Client: My target is NADPH-dependent 7-cyano-7-deazaguanine reductase from Aquifex aeolicus: MEAKEKKYGEIEIEKAQLEAWPNPNPERDYMIEITFPEFTCLCPRSGYPDFATIKIRYIPDKYIVELKSLKLWLNKFRNRYISHEAATNEIYQALYDLLKPRFLEVVGDFHPRGNVHTVVRVRSDENYG

The starting design is a 71-residue minibinder: SERERRKEEILDFLRSGKGRVDFFKTKNGQPVVELEDESGDAAPIFFDEEDEFFEILRAVREERERLRREQ

Structure prediction before any mutation:
Amino acid sequence: MEAKEKKYGEIEIEKAQLEAWPNPNPERDYMIEITFPEFTCLCPRSGYPDFATIKIRYIPDKYIVELKSLKLWLNKFRNRYISHEAATNEIYQALYDLLKPRFLEVVGDFHPRGNVHTVVRVRSDENYG
Amino acid sequence: SERERRKEEILDFLRSGKGRVDFFKTKNGQPVVELEDESGDAAPIFFDEEDEFFEILRAVREERERLRREQ
Repeated sequence: MEAKEKKYGEIEIEKAQLEAWPNPNPERDYMIEITFPEFTCLCPRSGYPDFATIKIRYIPDKYIVELKSLKLWLNKFRNRYISHEAATNEIYQALYDLLKPRFLEVVGDFHPRGNVHTVVRVRSDENYG
Repeated sequence: SERERRKEEILDFLRSGKGRVDFFKTKNGQPVVELEDESGDAAPIFFDEEDEFFEILRAVREERERLRREQ
């Protein structure tokens, strides 16, 4: 019997958790924009891969997201059966809960399938305390 | 000026210690400063000019830090 060893990247993704770091300039309101162009998840009905660009824009309060953890955490979706709407909303909610930002917008821009192009946009209020 | 008077009114409320000051924009982008007294009554102040809103926000943040240091 032969057991397959998981690759380093597969183990690292499985353990990935979003991490937050202190905002270096909390005295200032500024926009951070992050683009993740190679997002992948699985269609719940067909099982075929869905591809998207995820765009994240936020105005930090106390915390900013650590980019390596974000990349790994987003790659967890590659084996998830999840709709375009659910994936975008889950990313939004996880980031909102972690960062408690003054503003957050997450856009899932999904690659067209069957002449249909879906863009999902989830947006917070702007809260400055 | 009217702008300076409004800023000072908000700072006076903050200094009074009788409530909370909150800064936010609605989902439609309307800047609001909300003054909530100790009885829970809240009075919103709506701003047409974003630069005034952020000017007052900066002043309040500075005053909060000053008050914290004077403990």

How does it sit?

Consultant: All structures and binding outcomes here are computed predictions, and none comes from an assay. The binder's first strand pairs with the target's tail, making backbone hydrogen bonds from Phe23 to target Tyr128 and Gly129, and from Lys25 to target Glu126. On the binder's second helix, Phe53, Phe54 and Leu57 gather around target Tyr128, while Arg61 forms a salt bridge with target Asp29.

Client: What happens if the binder takes Lys27→Arg/Gln30→Arg/Glu34→Asp/Ala42→Tyr?

Consultant: Loop residue Lys27 rests against target Asp125; the others, on the second and third strands, have no steady contact. The variant comes out ahead in the prediction and becomes the incumbent, the design that further edits build on.

The pose shifts. Arg27 forms a salt bridge with target Asp61 and hydrogen-bonds to the backbone of target Lys100, Pro101 and Arg102. Arg30 pairs with target Asp29, Asp34 pairs with target Arg57, and Tyr42 lies against target Glu33 and Arg57. The new charge pairs probably outweigh the salt bridges lost by binder Lys25 and Arg61, though no single edit can be credited.

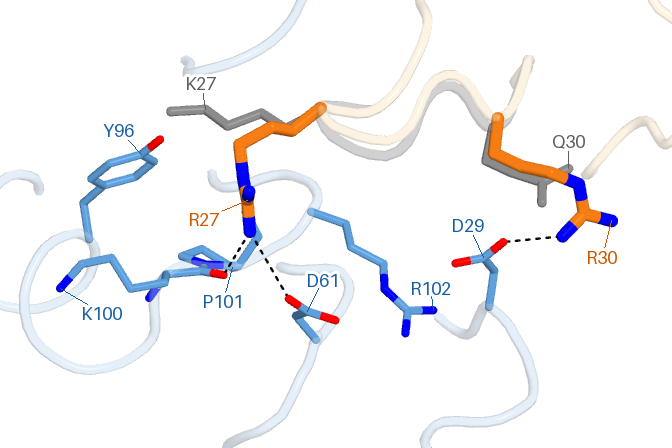
Lys27→Arg/Gln30→Arg near target Asp29, Asp61 and Arg102, with the old binder laid onto the new pose (old side chains gray, new orange, target blue). Dashes in these pictures mark polar contacts in a single prediction; some don't hold up in repeat predictions, and the text doesn't count them.

Client: And Arg20→Lys/Asp41→Glu?

Consultant: Arg20, on the first strand, sits near target Arg121, while Asp41 on the third has no steady partner. The pair is predicted to stabilize the complex slightly and is carried forward. Neither new residue holds a contact, so the gain may reflect less repulsion between positive charges.

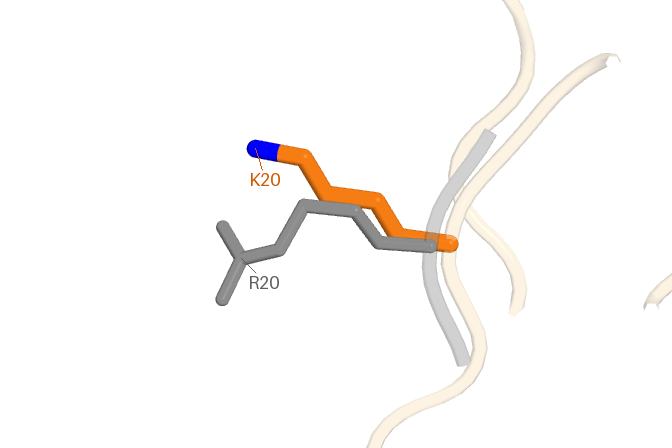
Arg20→Lys, with no target residue close enough to draw.

Client: What about Phe47→Leu?

Consultant: This loop residue makes no lasting contact with the target. The variant is predicted to bind slightly more tightly and becomes the incumbent. Leucine makes none either, so the contacts leave the gain unexplained.

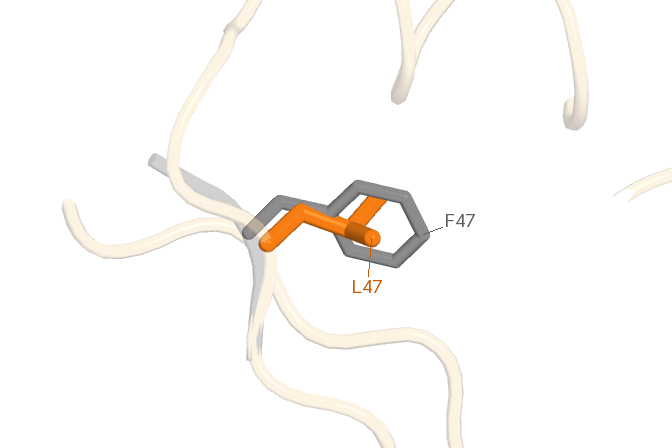
Phe47→Leu, with no target residue within drawing range.

Client: How does Asp34→Glu fare?

Consultant: Asp34 pairs with target Arg57. The prediction is essentially unchanged, and the incumbent stays. Glutamate keeps the salt bridge, suggesting that charge matters more than length here.

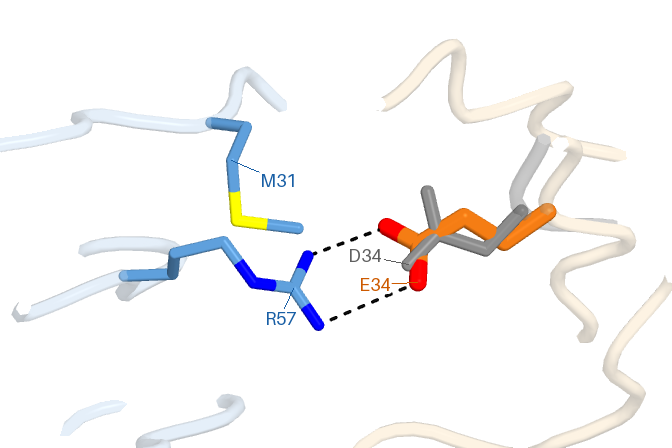
Asp34→Glu beside target Met31 and Arg57.

Client: And Tyr42→Thr/Phe54→Tyr?

Consultant: Tyr42 leans on target Arg57, and Phe54 on target Tyr128. The variant comes out about level and is not kept. Thr42 hydrogen-bonds to target Glu33 and Arg57, but Tyr54 only grazes target Tyr128, and binder Phe23 loses its hold on that residue. Gains and losses may cancel.

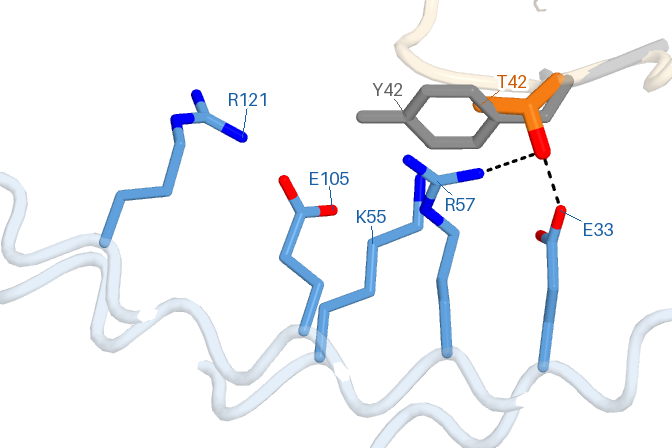
Tyr42→Thr among target Glu33, Lys55 and Arg57.

Client: What does Lys25→His/Arg27→Asp do?

Consultant: Lys25 pairs with the backbone of target Glu126 and touches target Tyr128; Arg27 bridges to target Asp61. These edits are predicted to destabilize the complex greatly. His25 still reaches the tail, but Asp27 retains only the contacts with target Arg102, and binder Phe23 loses its backbone pairing. Placing a negative charge near target Asp61 is a plausible cause, though it is not isolated.

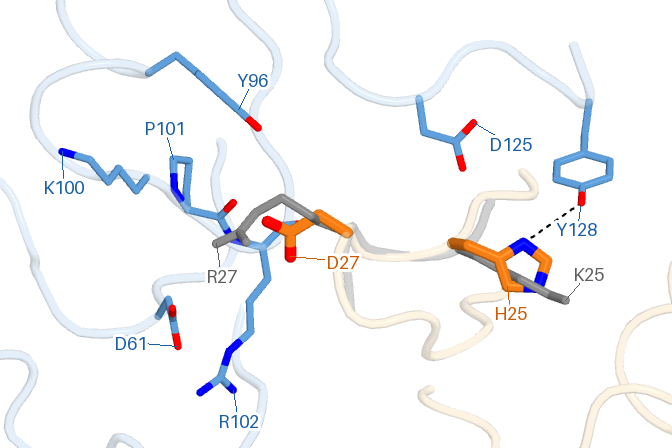
Lys25→His/Arg27→Asp with target Asp61, Arg102, Asp125 and Tyr128.

Client: And Pro44→Leu?

Consultant: Pro44, on the third strand, nestles against target Met31. The variant falls far behind in the prediction, with no reliable bound arrangement. Proline's compact ring or its restraint on the backbone may be needed here.

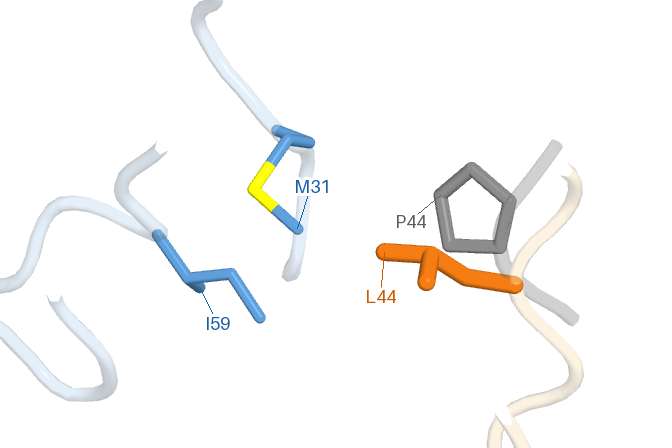
Pro44→Leu beside target Met31 and Ile59.

Client: What about Phe24→Arg/Thr26→Asp?

Consultant: On the first strand, Phe24 touches target Phe103 and Asp125, and Thr26 touches target Arg102. Binding is predicted to be much weaker. The pose is too uncertain to read contacts from, but trading an aromatic ring for a charge could spoil the packing against target Phe103.

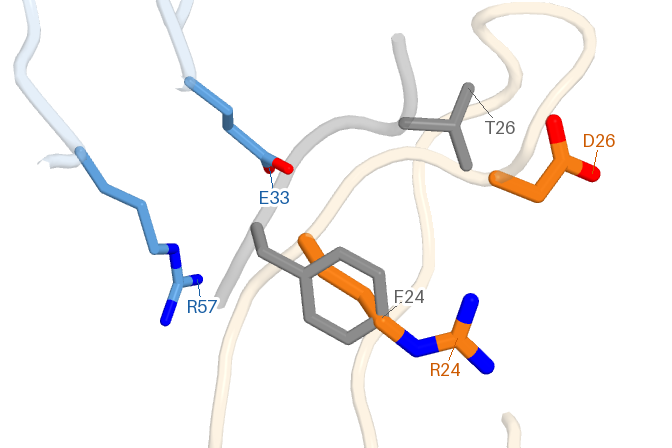
Phe24→Arg/Thr26→Asp with target Glu33 and Arg57, the old binder laid onto the new pose.

Client: How about Leu14→Ile/Arg27→Lys/Tyr42→Asp/Val60→Ala?

Consultant: Helix residues Leu14 and Val60 have no steady target partners; Arg27 engages target Asp61, and Tyr42 target Arg57. The variant comes out slightly behind in the prediction. Lys27 loses the links to target Asp61 and Pro101. Asp42 gains a salt bridge with target Arg57 but sits near the like-charged target Glu33, so it may compensate only partly.

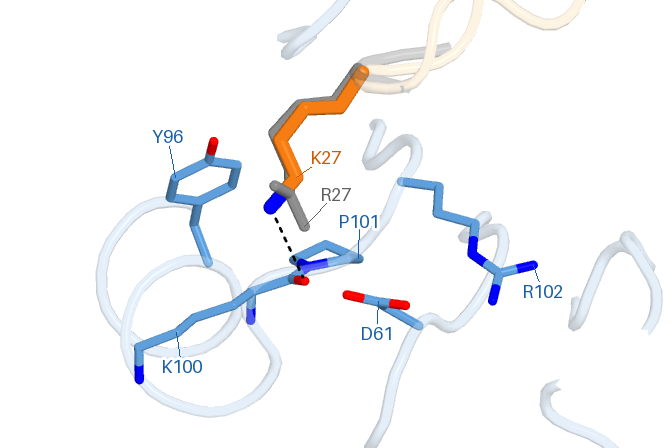
Arg27→Lys near target Asp61, Lys100, Pro101 and Arg102.

Client: And Arg27→Lys/Asp34→Leu/Tyr42→Ala/Pro44→Gly?

Consultant: Arg27 holds target Asp61, Asp34 and Tyr42 meet target Arg57, and Pro44 meets target Met31. The prediction is a large destabilization. Lys27 turns to target Tyr96, Leu34 touches target Arg57 without a charge to pair, Ala42 scarcely reaches the target, and Gly44 loses contact. Lost salt bridges and lost packing probably add up.

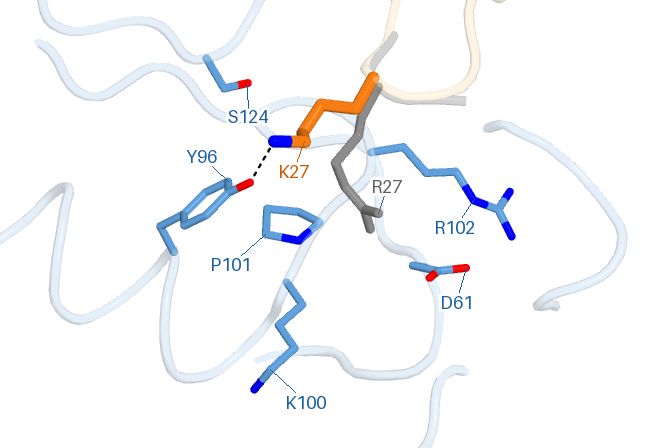
Arg27→Lys near target Asp61, Tyr96 and Arg102.

Client: What of Phe23→Met/Arg30→Lys/Phe46→Arg/Leu57→Ile?

Consultant: Phe23 and Leu57 contact target Tyr128, Arg30 pairs with target Asp29, and third-strand Phe46 covers target Asp29, Tyr30 and Ile59. This variant is predicted to bind far more weakly and has no dependable pose. Removing aromatic rings from separate patches may be responsible, but the edits cannot be disentangled.

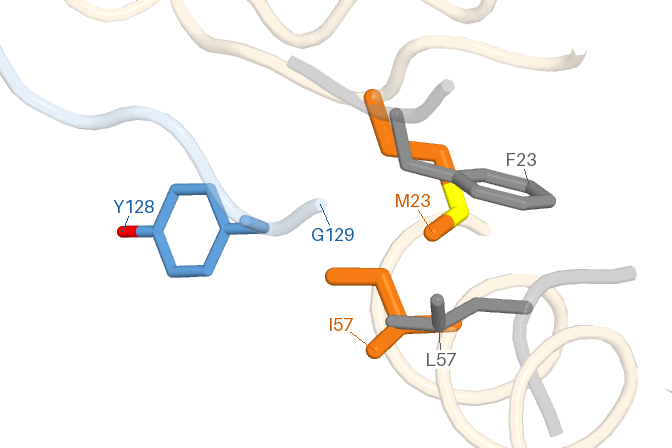
Phe23→Met/Leu57→Ile beside target Tyr128 and Gly129.

Client: And Arg27→Lys/Tyr42→Ala?

Consultant: Arg27 links target Asp61 with the nearby backbone, and Tyr42 lies on target Arg57. The variant comes out behind in the prediction. Lys27 again meets target Tyr96 instead, Ala42 offers only a backbone hydrogen bond to target Glu33, and binder Asp34 loses its salt bridge. The drop is smaller than when Asp34 and Pro44 change too, suggesting that at least one of those still contributes.

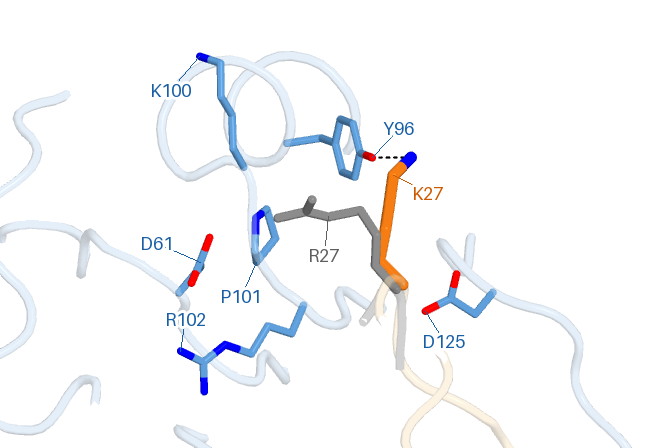
Arg27→Lys with target Asp61, Tyr96, Arg102 and Asp125.

Client: What about Arg27→Val/Gly40→Arg/Phe54→Leu/Arg61→Tyr?

Consultant: Arg27 pairs with target Asp61, third-strand Gly40 brushes target Glu33, and Phe54 and Arg61 contact target Tyr128. Together the edits are predicted to destabilize the complex severely. No trustworthy pose emerges, perhaps because the binder's loop and helix lose their holds at once.

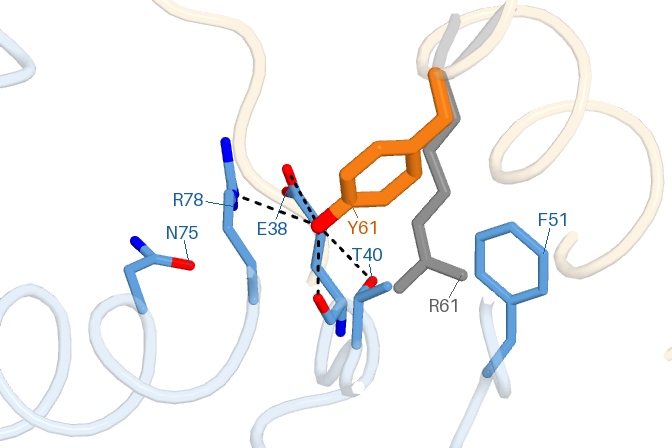
Arg61→Tyr with target Glu38, Phe51 and Arg78, the old binder laid onto the new pose.

Client: And Glu8→Arg/Pro44→Arg/Phe54→Glu/Arg61→Met?

Consultant: Glu8, in the first helix, has no steady contact. Pro44 touches target Met31, while Phe54 and Arg61 meet target Tyr128. Predicted binding is far weaker, and the binder's placement is uncertain. Losing the proline might suffice, given the leucine result, and a charge at binder position 54 may add to the cost.

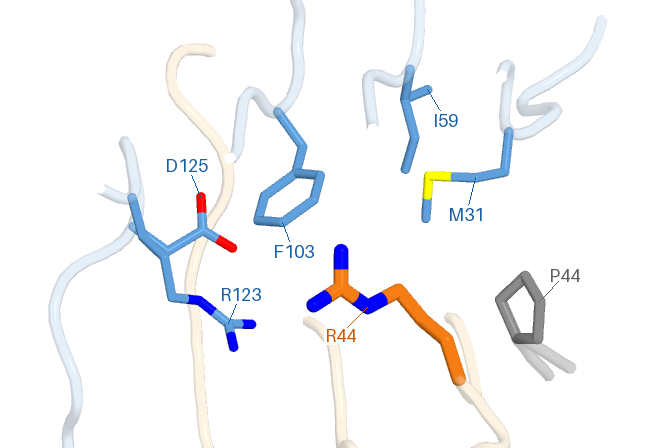
Pro44→Arg among target Met31, Ile59, Phe103 and Arg123.

Client: How does Thr26→Glu/Pro44→Asp do?

Consultant: Thr26 rests on target Arg102, and Pro44 on target Met31. The variant lands far behind in the prediction, without a credible pose. Aspartate probably suits the nonpolar methionine poorly, although the other edit could also matter.

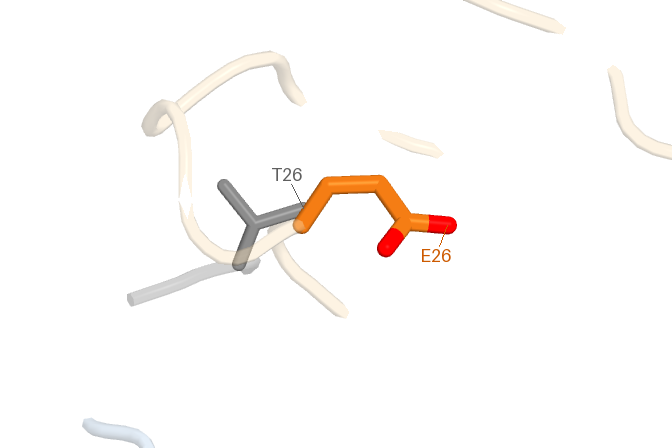
Thr26→Glu, with the old binder laid onto the new pose and no target residue near enough to draw.

Client: And Asp37→Asn/Ser39→Arg/Tyr42→Thr/Phe54→Tyr?

Consultant: Second-strand Asp37 and loop residue Ser39 lack steady contacts; Tyr42 meets target Arg57, and Phe54 target Tyr128. Predicted binding is about the same, so the incumbent remains. Of the new residues, only Thr42 holds a contact, with target Arg57. Binder Phe23 releases the tail, which may be offset by binder Phe24 reaching target Ile59 and binder Arg64 bonding to target Gly129.

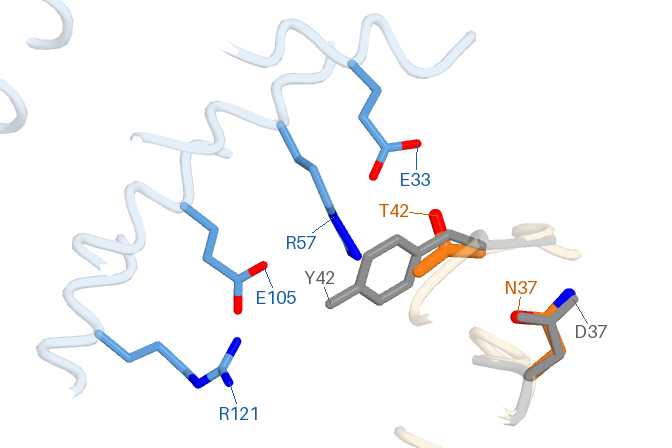
Asp37→Asn/Tyr42→Thr with target Glu33, Arg57, Glu105 and Arg121.

Client: What about Phe23→Met/Tyr42→Asp?

Consultant: Phe23 pairs with the tail and lies against target Tyr128, while Tyr42 touches target Arg57. The variant is predicted to bind much more weakly, with no reliable pose. Because Asp42 also appears in a variant that is only slightly behind, suspicion falls on the loss of the Phe23 ring.

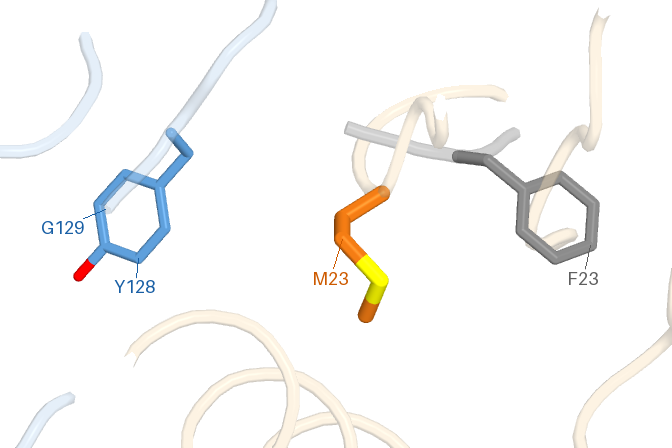
Phe23→Met beside target Tyr128 and Gly129.

Client: And Phe23→Ser/Asp34→Trp?

Consultant: Phe23 holds target Tyr128 and Gly129, and Asp34 pairs with target Arg57. The prediction puts this far behind the incumbent. Ser23 still hydrogen-bonds to the tail but lacks the ring's packing. Trp34 lies on target Met31 and Arg57, while binder Pro44 and Tyr42 lose those contacts. Besides removing a salt bridge, the bulky tryptophan may crowd out its neighbours.

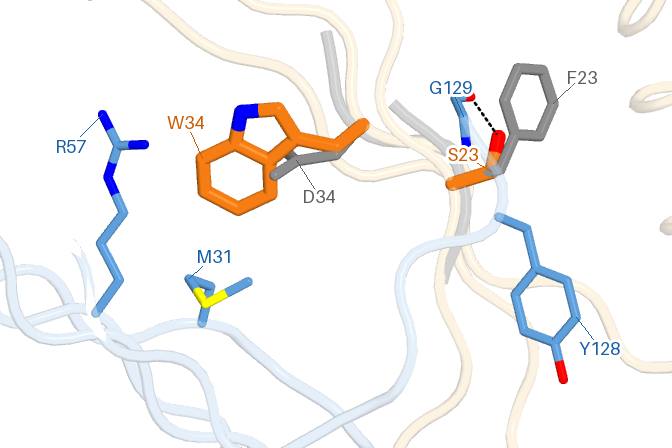
Phe23→Ser/Asp34→Trp with target Met31, Arg57, Tyr128 and Gly129.

Client: Which design is best overall?

Consultant: It is the incumbent carrying Arg20→Lys/Lys27→Arg/Gln30→Arg/Glu34→Asp/Asp41→Glu/Ala42→Tyr/Phe47→Leu. It comes out far ahead of the start in the prediction, with moderate confidence in its interface.

Its sequence is: SERERRKEEILDFLRSGKGKVDFFKTRNGRPVVDLEDESGEYAPIFLDEEDEFFEILRAVREERERLRREQ

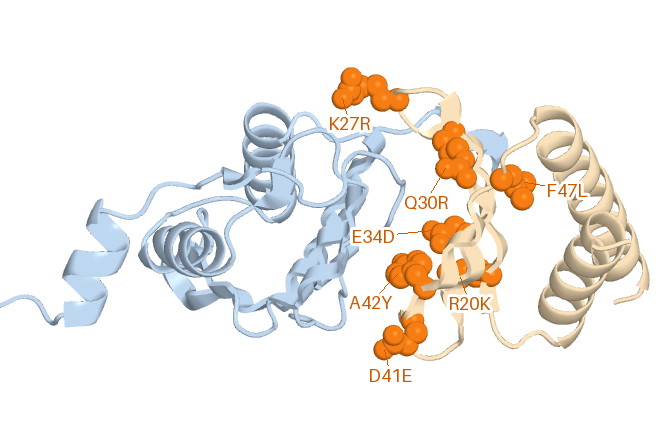
The whole final complex, with the target pale blue, the binder pale orange and side chains that differ from the start as orange spheres.

Client: So what does this target want from a binder?

Consultant: The predictions favor a binder strand paired with the target's tail, with Phe23 and the helix residues Phe53, Phe54 and Leu57 around target Tyr128. Nonpolar packing continues with binder Phe24 on target Phe103, Phe46 on target Ile59 and Pro44 on target Met31. Of these, only the proline's importance is shown by a lone edit.

They also favor matched charges: binder Arg27 for target Asp61 and the neighbouring backbone, Arg30 for target Asp29, and either acidic residue at position 34 for target Arg57. Binder position 42 appears more tolerant, with tyrosine or threonine both reaching that arginine.

The predictions argue against replacing Pro44 and, less cleanly because the edits come in groups, against replacing Arg27 even with lysine, removing the Phe23 ring, making position 34 hydrophobic, or putting charges at the binder's packing positions 24, 26 and 46.